# Notes on an antibody against a NifB/NifX family protein

## The surface under the binder

The binder covers a shallow, mixed patch on a NifB/NifX family molybdenum-iron cluster-binding protein from an unclassified Desulfuromonas. The patch combines small alanine and glycine surfaces, exposed backbone and a few charged side chains. The binder is an antibody Fv, a heavy and a light variable domain. Everything said here about structure or binding was computed; none of it was measured at the bench.

Target sequence: MRIAVASKSGTEVDQHFGHAEKFHIYEIGESCASPAKISEVPVVKFCSADPDHVFSHSRMAGILAALDGCALMVTAQIGDYPRQELEKAGIRHVSASGPIEEAICSALHAGNHCHCRSSGCSS

Starting design, heavy then light chain: VH: QVQLQESGPGLVKPSETLSLTCSVSGAPYPVYDWIWIRQPAGKGLEWIGRFFYDGTTNYNPSLRSRVTMSVDTSKNQFSLKLTSVTAADTAVYYCARKDYGGEGSPFKLYWGQGTLVTVSS VL: DIQMTQSPATLSASVGDRVSITCRASQSVYIMLAWYQQKPGKAPKLLIYKASFLASGVPSRFSGSGSGSEFTLTISSLQPDDFAIYYCQQQNKYPYTFGQGTKVEIK

Predicted structure:
Amino acid sequence: MRIAVASKSGTEVDQHFGHAEKFHIYEIGESCASPAKISEVPVVKFCSADPDHVFSHSRMAGILAALDGCALMVTAQIGDYPRQELEKAGIRHVSASGPIEEAICSALHAGNHCHCRSSGCSS
Amino acid sequence: QVQLQESGPGLVKPSETLSLTCSVSGAPYPVYDWIWIRQPAGKGLEWIGRFFYDGTTNYNPSLRSRVTMSVDTSKNQFSLKLTSVTAADTAVYYCARKDYGGEGSPFKLYWGQGTLVTVSS
Amino acid sequence: DIQMTQSPATLSASVGDRVSITCRASQSVYIMLAWYQQKPGKAPKLLIYKASFLASGVPSRFSGSGSGSEFTLTISSLQPDDFAIYYCQQQNKYPYTFGQGTKVEIK
């Protein structure tokens, strides 16, 4: 299962969805072993100072394309429009903070998709 | 309306290279994947690979040593090359394009009509 | 590669019947499962994505369910237009493998 995370630090969930210029892609297996980072995907950030928000749909299209194959996204915050677009695409969004691996495991546990290892996932 | 059309030789000799082109007509779209899929006669579908609009590619590992995909943006064309073909490569080949975003749907998926490629001496 | 196994291979039913097709993955694919309909001489048509989301323009008599390694496509009231072969495809891990297909025959 692939998970997208917004992070400035690369270690913590510390970034708003709309400010991300890339997403960190994590993978977790059937046993819910520790999530492993597998790639980063660049995007044009959703929140931009463009006049009249002319390109917001195009930026969302680029983000949806970058998240193809992801089932979960973890960010610090998200606005209503992008959250609704993620839901339509079958991508569950979780707002979180703190270490990325803990945030992923907590999100998966709450969704009952798997149970992470106690050493790699804390509740 | 977006329309895709496969073209190429219908007959390819064993050990040679199969070359197909997918041409697209309709309004340009900025954010998409190109996809090749094939279907041997009377059998199921096989995913060949995809070419992402940023140039990233992913190929079926069983074909990776023999397959190349490329895009010519000036001609609106997506190409497949498969080297060292055998009779096992005889199939109907489909191109597809997945356009991301848009109103009412997270994506739209367009298909070509399919083209039969026969590998025979 | 993730192997996808469909059952039944062939399904015969009457117009108006409720029919179900199952798809089993050799390992968990979470919800990353699509269903396609293919009619003779035509390209596949997407019906369901992410296990349960209805694709645009697809009649509401089609529905999908399941997660992990077992999935079901259901047609609530079979219509003459539903005569076709149905394929599942996992989209969790490359290569995106298909099931072998299920032929639905209308009596």
């Amino acid at each position: 299962m692939r998970i997208a995370v917004a992070s400035k630090s690369g270690t913590e969930v510390d970034q708003h969805f709309g400010h991300a210029e890339k997403f960190h892609i994590y993978e977790i297996g059937e046993s819910c072993a520790s999530p492993a980072k597998i790639s980063e995907v660049p995007v044009v950030k959703f929140c931009s100072a463009d006049p009249d928000h002319v390109f917001s749909h195009s930026r969302m299209a680029g983000i949806l394309a970058a998240l193809d194959g992801c089932a979960l996204m973890v960010t610090a915050q998200i606005g209503d429009y992008p959250r609704q677009e993620l839901e339509k695409a079958g991508i569950r969004h979780v707002s979180a903070s703190g270490p990325i691996e803990e945030a992923i495991c907590s999100a998966l546990h709450a969704g009952n998709h798997c149970h992470c290892r106690s050493s790699g996932c804390s509740s | 309306q977006v329309q895709l059309q496969e073209s190429g030789p219908g007959l390819v000799k064993p050990s040679e290279t199969l070359s197909l082109t997918c041409s697209v007509s309709g309004a340009p779209y900025p954010v998409y994947d190109w996809i090749w899929i094939r279907q041997p006669a009377g059998k199921g579908l096989e995913w060949i690979g995809r070419f992402f609009y940023d140039g990233t590619t992913n190929y079926n590992p069983s074909l990776r040593s023999r397959v190349t995909m490329s895009v010519d943006t000036s001609k609106n064309q997506f190409s497949l090359k498969l080297t060292s073909v055998t009779a096992a490569d005889t199939a109907v080949y489909y191109c597809a394009r997945k356009d991301y975003g848009g109103e009412g749907s997270p994506f739209k998926l367009y298909w070509g009509q399919g083209t039969l490629v026969t590998v025979s001496s | 590669d993730i192997q996808m196994t469909q059952s039944p291979a062939t399904l015969s039913a009457s117009v108006g019947d409720r029919v179900s097709i199952t798809c089993r993955a050799s390992q968990s694919v979470y919800i990353m499962l699509a269903w396609y309909q293919q009619k003779p001489g035509k390209a596949p048509k997407l019906l369901i994505y992410k296990a349960s989301f209805l694709a645009s323009g697809v009649p509401s008599r089609f529905s999908g369910s399941g997660s992990g390694s077992e999935f079901t496509l259901t047609i609530s009231s079979l219509q003459p237009d539903d005569f076709a072969i149905y394929y599942c495809q996992q989209q969790n891990k490359y290569p995106y493998t298909f099931g072998q297909g299920t032929k639905v025959e209308i009596k």

Residues are numbered sequentially along each chain, not by an antibody scheme. The prefixes H: and L: mark the binder's chains; residues without a prefix belong to the target.

In the starting model, the heavy chain sat over the helix around A61 and A65 and the loop at D68. H:K98 formed a salt bridge with D68, and H:Y100 both packed against D68 and hydrogen-bonded to it. H:D33 placed a second negative charge near that same aspartate. The light chain covered the M1 end, the G69 to A71 loop and the K88 to G90 stretch. There, L:K50 and L:Y49 reached exposed target backbone with their side chains.

## CDR-H2, CDR-H1 and CDR-L1

Step 1 made one edit to the starting design, which was the first baseline: H:Y53->R, in CDR-H2. The tyrosine only grazed G62 and A65.

Record for H:Y53->R. Predicted outcome: gain of affinity. The edit was carried forward.

The arginine made no steady contact with the target. Nearby, H:Y100 gained packing on A61 while H:F52 lost its packing on A65. These contacts don't account for the gain; at most, they suggest that the tyrosine's bulky ring was of little use here.

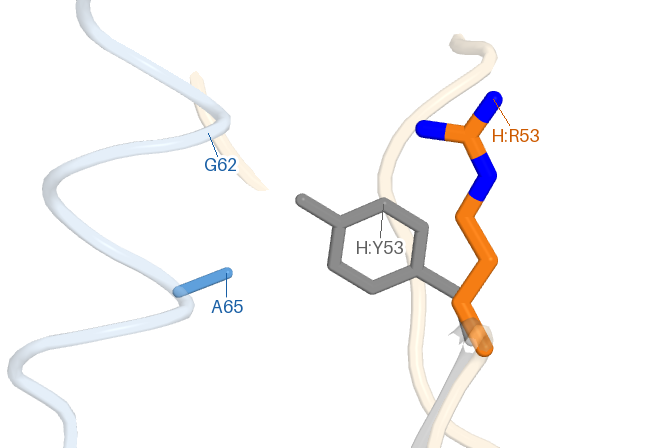
Close-up of H:Y53->R with target residues G62 and A65; the old side chain is gray, the new one orange and the target blue. Here and below, any dashes link polar atoms that lie close in one sampled model; a bond that most other predictions lack is treated as absent in the text.

Step 2 paired two edits, H:Y29->S in CDR-H1 and L:Y30->F in CDR-L1. H:Y29 had no steady target contact. L:Y30 packed on M1, and its side chain hydrogen-bonded to the backbone of I28, G29 and E30.

Binder with H:Y29->S and L:Y30->F — predicted to be a stronger hit than the baseline. Both edits were carried forward.

H:S29 still touched nothing steadily. L:F30 gave up the hydrogen bonds but packed on M1 and G29. Phenylalanine keeps the aromatic ring without the polar hydroxyl, which may suit this partly greasy spot, but the two edits were never separated.

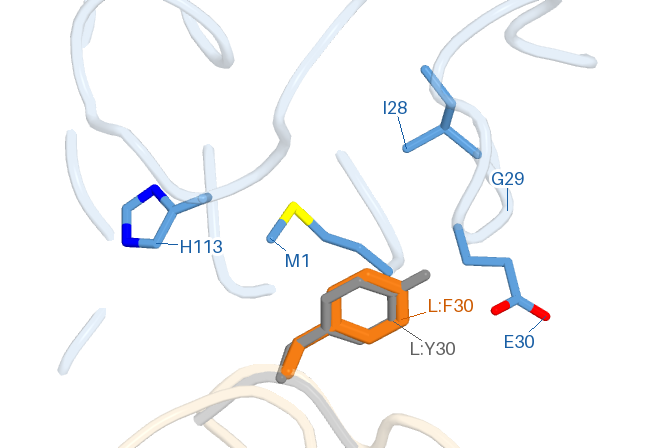
Close-up of L:Y30->F with target residues M1, I28, G29, E30 and H113.

Step 3 edited H:D33->I in CDR-H1. The aspartate had no steady contact in the current baseline, although in the starting model it lay close to D68, a residue of the same charge.

Applied to this binder, H:D33->I is predicted to be beneficial for binding the target. It joined the baseline.

The isoleucine packed on D68. H:F52 now packed on A65 and A66, and H:Y100 recovered its hydrogen bond to D68, while L:I31 lost its packing on A71. The likely reason is that removing a negative charge near D68 eased a repulsion.

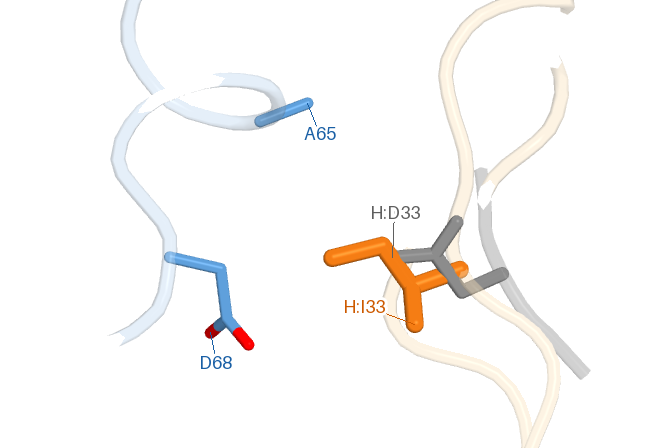
Close-up of H:D33->I with target residues A65 and D68.

## CDR-H3 and the light chain's outer contacts

Step 4 combined H:G102->K in CDR-H3 with L:F53->Q in CDR-L2. H:G102 made only slight contact with H57; L:F53 packed on K88 and G90.

In the presence of H:G102->K and L:F53->Q, predicted binding to the target appears diminished. The baseline stayed as it was.

H:K102 found no steady contact, and L:Q53 kept only a faint touch on K88, though L:M32 gained packing on C70. Swapping an aromatic ring for a polar, uncharged side chain may have cost useful packing, but the lysine could also have contributed.

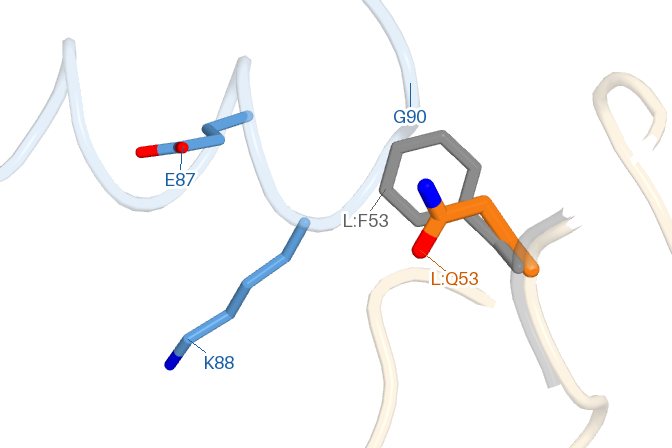
Close-up of L:F53->Q with target residues E87, K88 and G90.

Step 5 edited L:N92->K in CDR-L3. The asparagine's side chain hydrogen-bonded to the backbone of M1, while its own backbone hydrogen-bonded to R2.

Change: L:N92->K. Predicted effect on the binder's hold on the target: looser. The asparagine was kept.

Both hydrogen bonds disappeared, leaving the lysine with slight contact to M1 and E30. L:Y96 also lost its hydrogen bond to R2, while L:F30 gained packing on A71. A positive charge added near R2, itself positive, is a plausible cause.

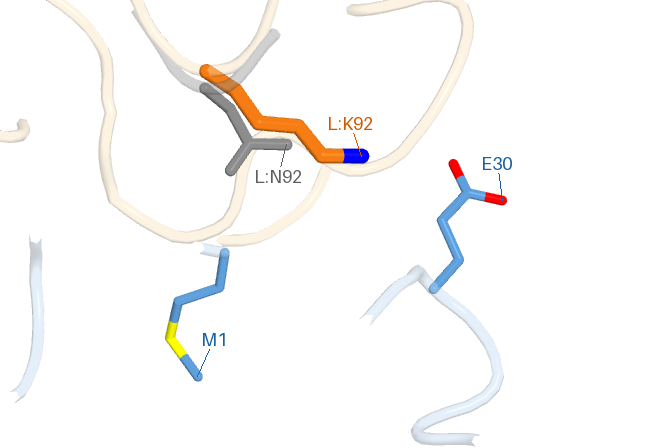
Close-up of L:N92->K with target residues M1 and E30.

Step 6 brought in two larger aromatic residues, L:M32->F in CDR-L1 and L:Y49->W in the framework. L:M32 packed on G69 and A71. L:Y49 packed on A89, and its side chain hydrogen-bonded to the backbone of K88.

Record for L:M32->F with L:Y49->W. Predicted outcome: loss of affinity. Neither edit was kept.

L:F32 packed on G69, C70 and A71, so that contact did not shrink. L:W49 still packed on A89 but lost the hydrogen bond to K88. Elsewhere, H:G101 lost its backbone hydrogen bond to H57, H:P106 its packing on K88, and L:Q27 its packing on E30. Extra bulk may have disturbed the fit, though the pair cannot be split.

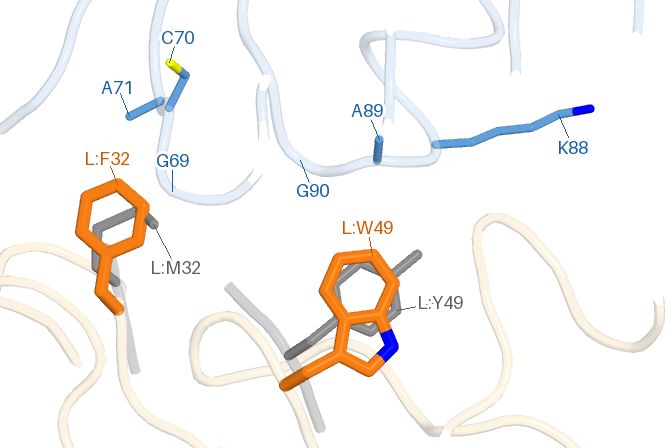
Close-up of L:M32->F and L:Y49->W with target residues G69, C70, A71, K88, A89 and G90.

## CDR-H2 again, and the tyrosine of CDR-H3

Step 7 edited H:D54->N in CDR-H2, where the aspartate had no steady target contact.

Binder with H:D54->N — predicted to be a comparable hit to the baseline. The aspartate stayed.

The asparagine had no steady contact either. Removing a charge that meets nothing on the target would be expected to matter little.

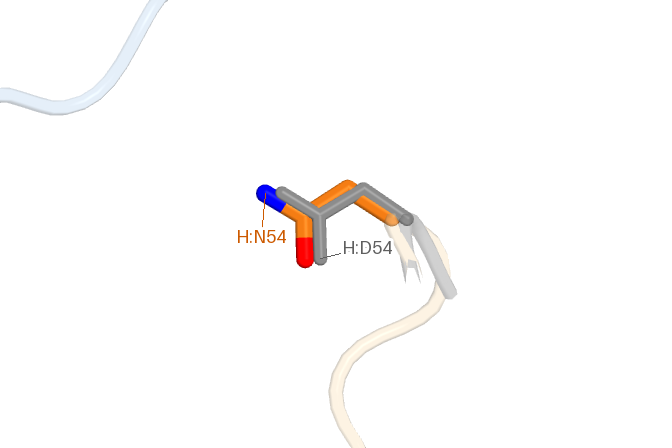
Close-up of H:D54->N; no target residue is close enough to be drawn.

Step 8 returned to the arginine introduced earlier, with H:R53->L. That arginine made only slight contact with G62.

Applied to this binder, H:R53->L is predicted to be neutral for binding the target. The arginine stayed.

The leucine had no steady contact, and L:Q27 lost its packing on E30. With a charged and a greasy side chain predicted to perform alike, the arginine's charge is unlikely to explain the gain in step 1.

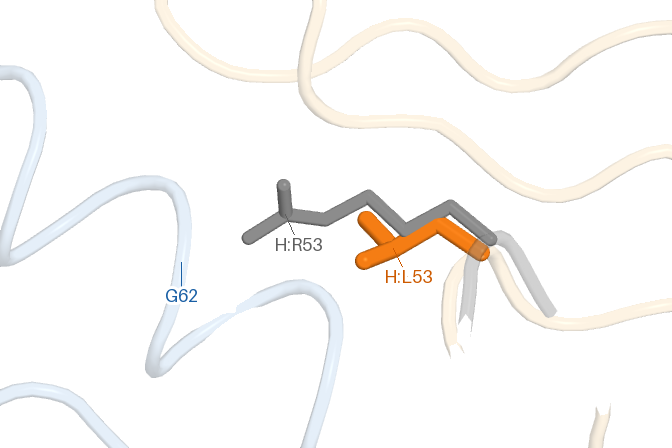
Close-up of H:R53->L with target residue G62.

Step 9 paired H:Y100->F in CDR-H3 with L:Q91->E in CDR-L3. H:Y100 packed on A61, L64 and A65 and hydrogen-bonded to D68. L:Q91 only brushed R2.

In the presence of H:Y100->F and L:Q91->E, predicted binding to the target appears unaffected. Neither edit was adopted.

H:F100 kept all the packing but lost the hydrogen bond. L:E91 still only brushed R2, and L:Q27 lost its packing on E30. The ring's packing may count for more than the hydroxyl, unless the glutamate hid a cost.

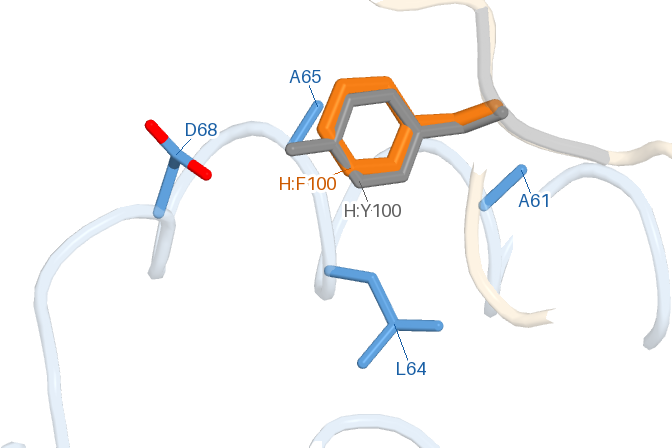
Close-up of H:Y100->F with target residues A61, L64, A65 and D68.

## CDR-L1 at position 30, and the light-chain framework

Step 10 edited L:F30->M in CDR-L1. The phenylalanine packed on M1 and H113.

Change: L:F30->M. Predicted effect on the binder's hold on the target: looser. The phenylalanine stayed.

The methionine packed on the same two residues, L:I31 gained packing on A71, and L:Y94 gained packing on R2. Against that, L:N92 lost its backbone hydrogen bond to R2. Since the direct contacts survived, the loss may reflect the missing aromatic ring.

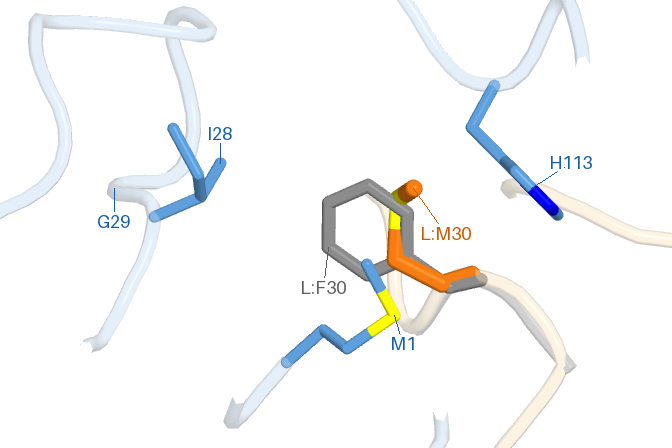
Close-up of L:F30->M with target residues M1, I28, G29 and H113.

Step 11 combined L:Y49->V in the framework with L:F53->H in CDR-L2. L:Y49 packed on A89 and hydrogen-bonded through its side chain to the backbone of K88; L:F53 packed on K88 and G90.

Record for L:Y49->V with L:F53->H. Predicted outcome: loss of affinity. The baseline was unchanged.

L:V49 had no steady contact, and L:H53 packed on G90 alone. L:M32 gained packing on C70, while H:Y100 lost its hydrogen bond to D68. Valine is smaller than tyrosine and has no polar group in its side chain, which fits the lost contacts, but this pair alone cannot assign the blame.

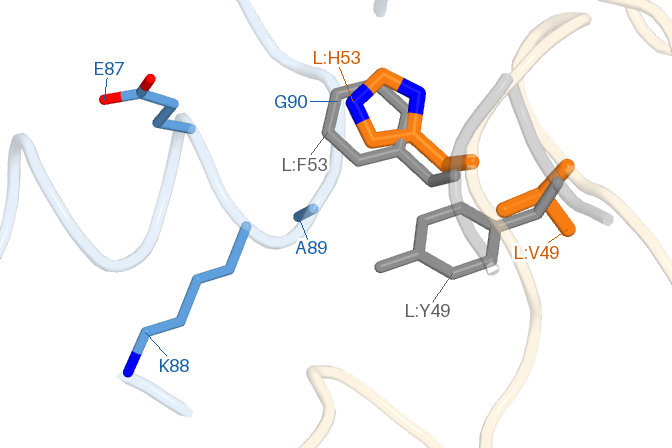
Close-up of L:Y49->V and L:F53->H with target residues E87, K88, A89 and G90.

Step 12 tried L:F30->L, again replacing the phenylalanine that packed on M1 and H113.

Binder with L:F30->L — predicted to be a far weaker hit than the baseline. The edit was dropped.

The leucine packed on M1 but no longer on H113, and L:N92 again lost its backbone hydrogen bond to R2. Leucine is greasy but not aromatic, so greasiness alone seems not to be enough here.

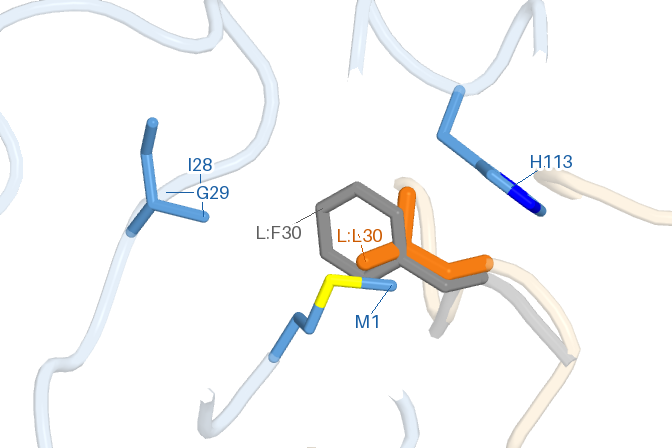
Close-up of L:F30->L with target residues M1, I28, G29 and H113.

## CDR-L2 and the tip of CDR-H3

Step 13 edited L:K50->N in CDR-L2. The lysine's side chain hydrogen-bonded to the backbone of C70, A89 and G90, and it also packed on G90.

Applied to this binder, L:K50->N is predicted to be detrimental to binding the target. The lysine stayed.

The asparagine kept only the hydrogen bond to the backbone of A89. L:Q27 lost its packing on E30, and L:F53 its packing on K88. Asparagine is probably too short to replace the lysine's several contacts.

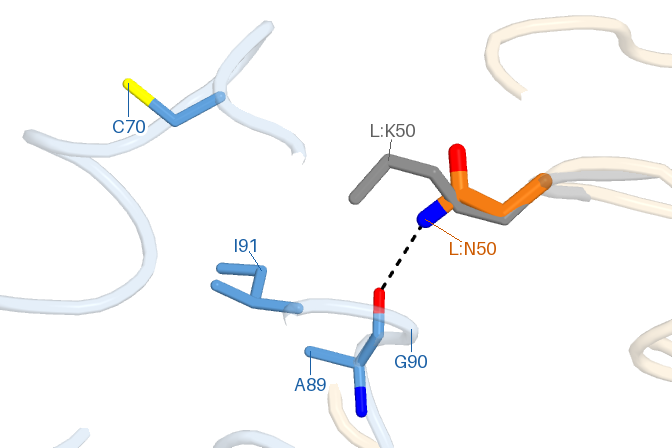
Close-up of L:K50->N with target residues C70, A89, G90 and I91.

Step 14 changed two neighbors in CDR-H3, H:Y100->G and H:G101->I. H:Y100 packed on A61, L64 and A65 and hydrogen-bonded to D68; H:G101 hydrogen-bonded to H57 through its backbone.

In the presence of H:Y100->G and H:G101->I, predicted binding to the target appears greatly diminished. Both edits were set aside.

The model gave no reliable placement for either new residue, so there are no new contacts to read. Glycine has no side chain to replace the tyrosine's packing, a likely part of the loss, but the isoleucine's share is unknown.

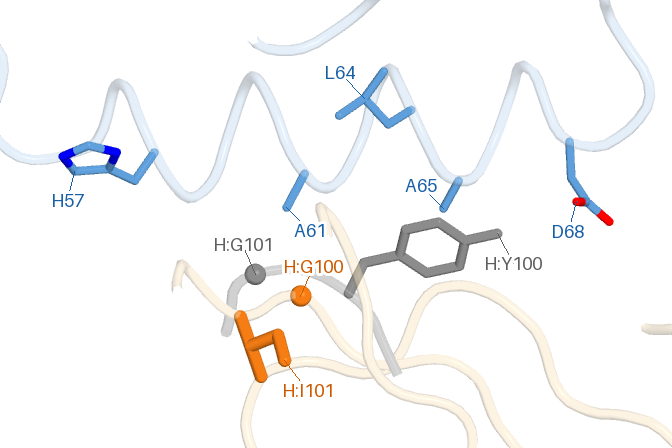
Close-up of H:Y100->G and H:G101->I with target residues H57, A61, L64, A65 and D68.

Step 15 tested L:F53->H by itself. The phenylalanine packed on K88 and G90.

Change: L:F53->H. Predicted effect on the binder's hold on the target: neither tighter nor looser. The phenylalanine stayed.

The histidine packed on G90 and its side chain hydrogen-bonded to the backbone of E87, while L:M32 gained packing on C70. Histidine is also aromatic, and the new polar contact may offset the lost packing on K88. This result also suggests that L:Y49->V caused most of the loss in step 11.

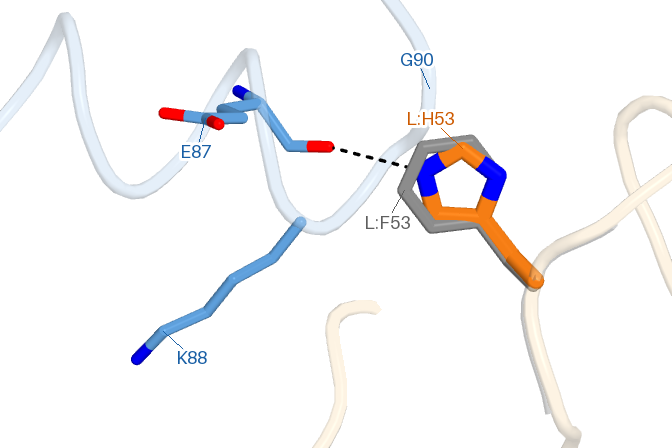
Close-up of L:F53->H with target residues E87, K88 and G90.

## What this target wants from a binder

The best design overall was the baseline reached at step 3, carrying H:Y29->S, H:D33->I, H:Y53->R and L:Y30->F. It was predicted to bind far better than the starting design.

Final design, heavy then light chain: VH: QVQLQESGPGLVKPSETLSLTCSVSGAPSPVYIWIWIRQPAGKGLEWIGRFFRDGTTNYNPSLRSRVTMSVDTSKNQFSLKLTSVTAADTAVYYCARKDYGGEGSPFKLYWGQGTLVTVSS VL: DIQMTQSPATLSASVGDRVSITCRASQSVFIMLAWYQQKPGKAPKLLIYKASFLASGVPSRFSGSGSGSEFTLTISSLQPDDFAIYYCQQQNKYPYTFGQGTKVEIK

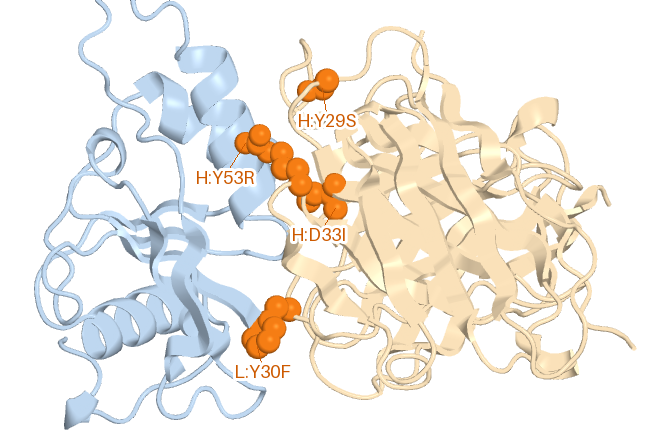
The whole final complex, with the target pale blue, the binder pale orange and the side chains that differ from the start shown as orange spheres.

On the heavy-chain side, the predictions favor an aromatic residue at H:100 to pack on A61, L64 and A65; its hydroxyl looks less important. Around D68 they favor a greasy residue at H:33 over an acidic one. H:R50 and H:K98 both form salt bridges with D68 in the final model, though neither was tested. H:53 and H:54 appear tolerant, except that tyrosine at H:53 was predicted to be worse than arginine.

On the light-chain side, the predictions favor phenylalanine at L:30, beside M1 and H113; methionine and leucine both fell short. They favor a long side chain at L:50 that can reach the backbone of C70, A89 and G90, and tyrosine at L:49 to pack on A89 and hydrogen-bond to K88. At L:53, phenylalanine and histidine look interchangeable, while glutamine is doubtful. L:N92 is best kept, and added positive charge near R2 is best avoided.

Some doubts remain. The effects of H:Y29->S, H:G102->K, L:M32->F, L:Q91->E and H:G101->I were never isolated from their partners.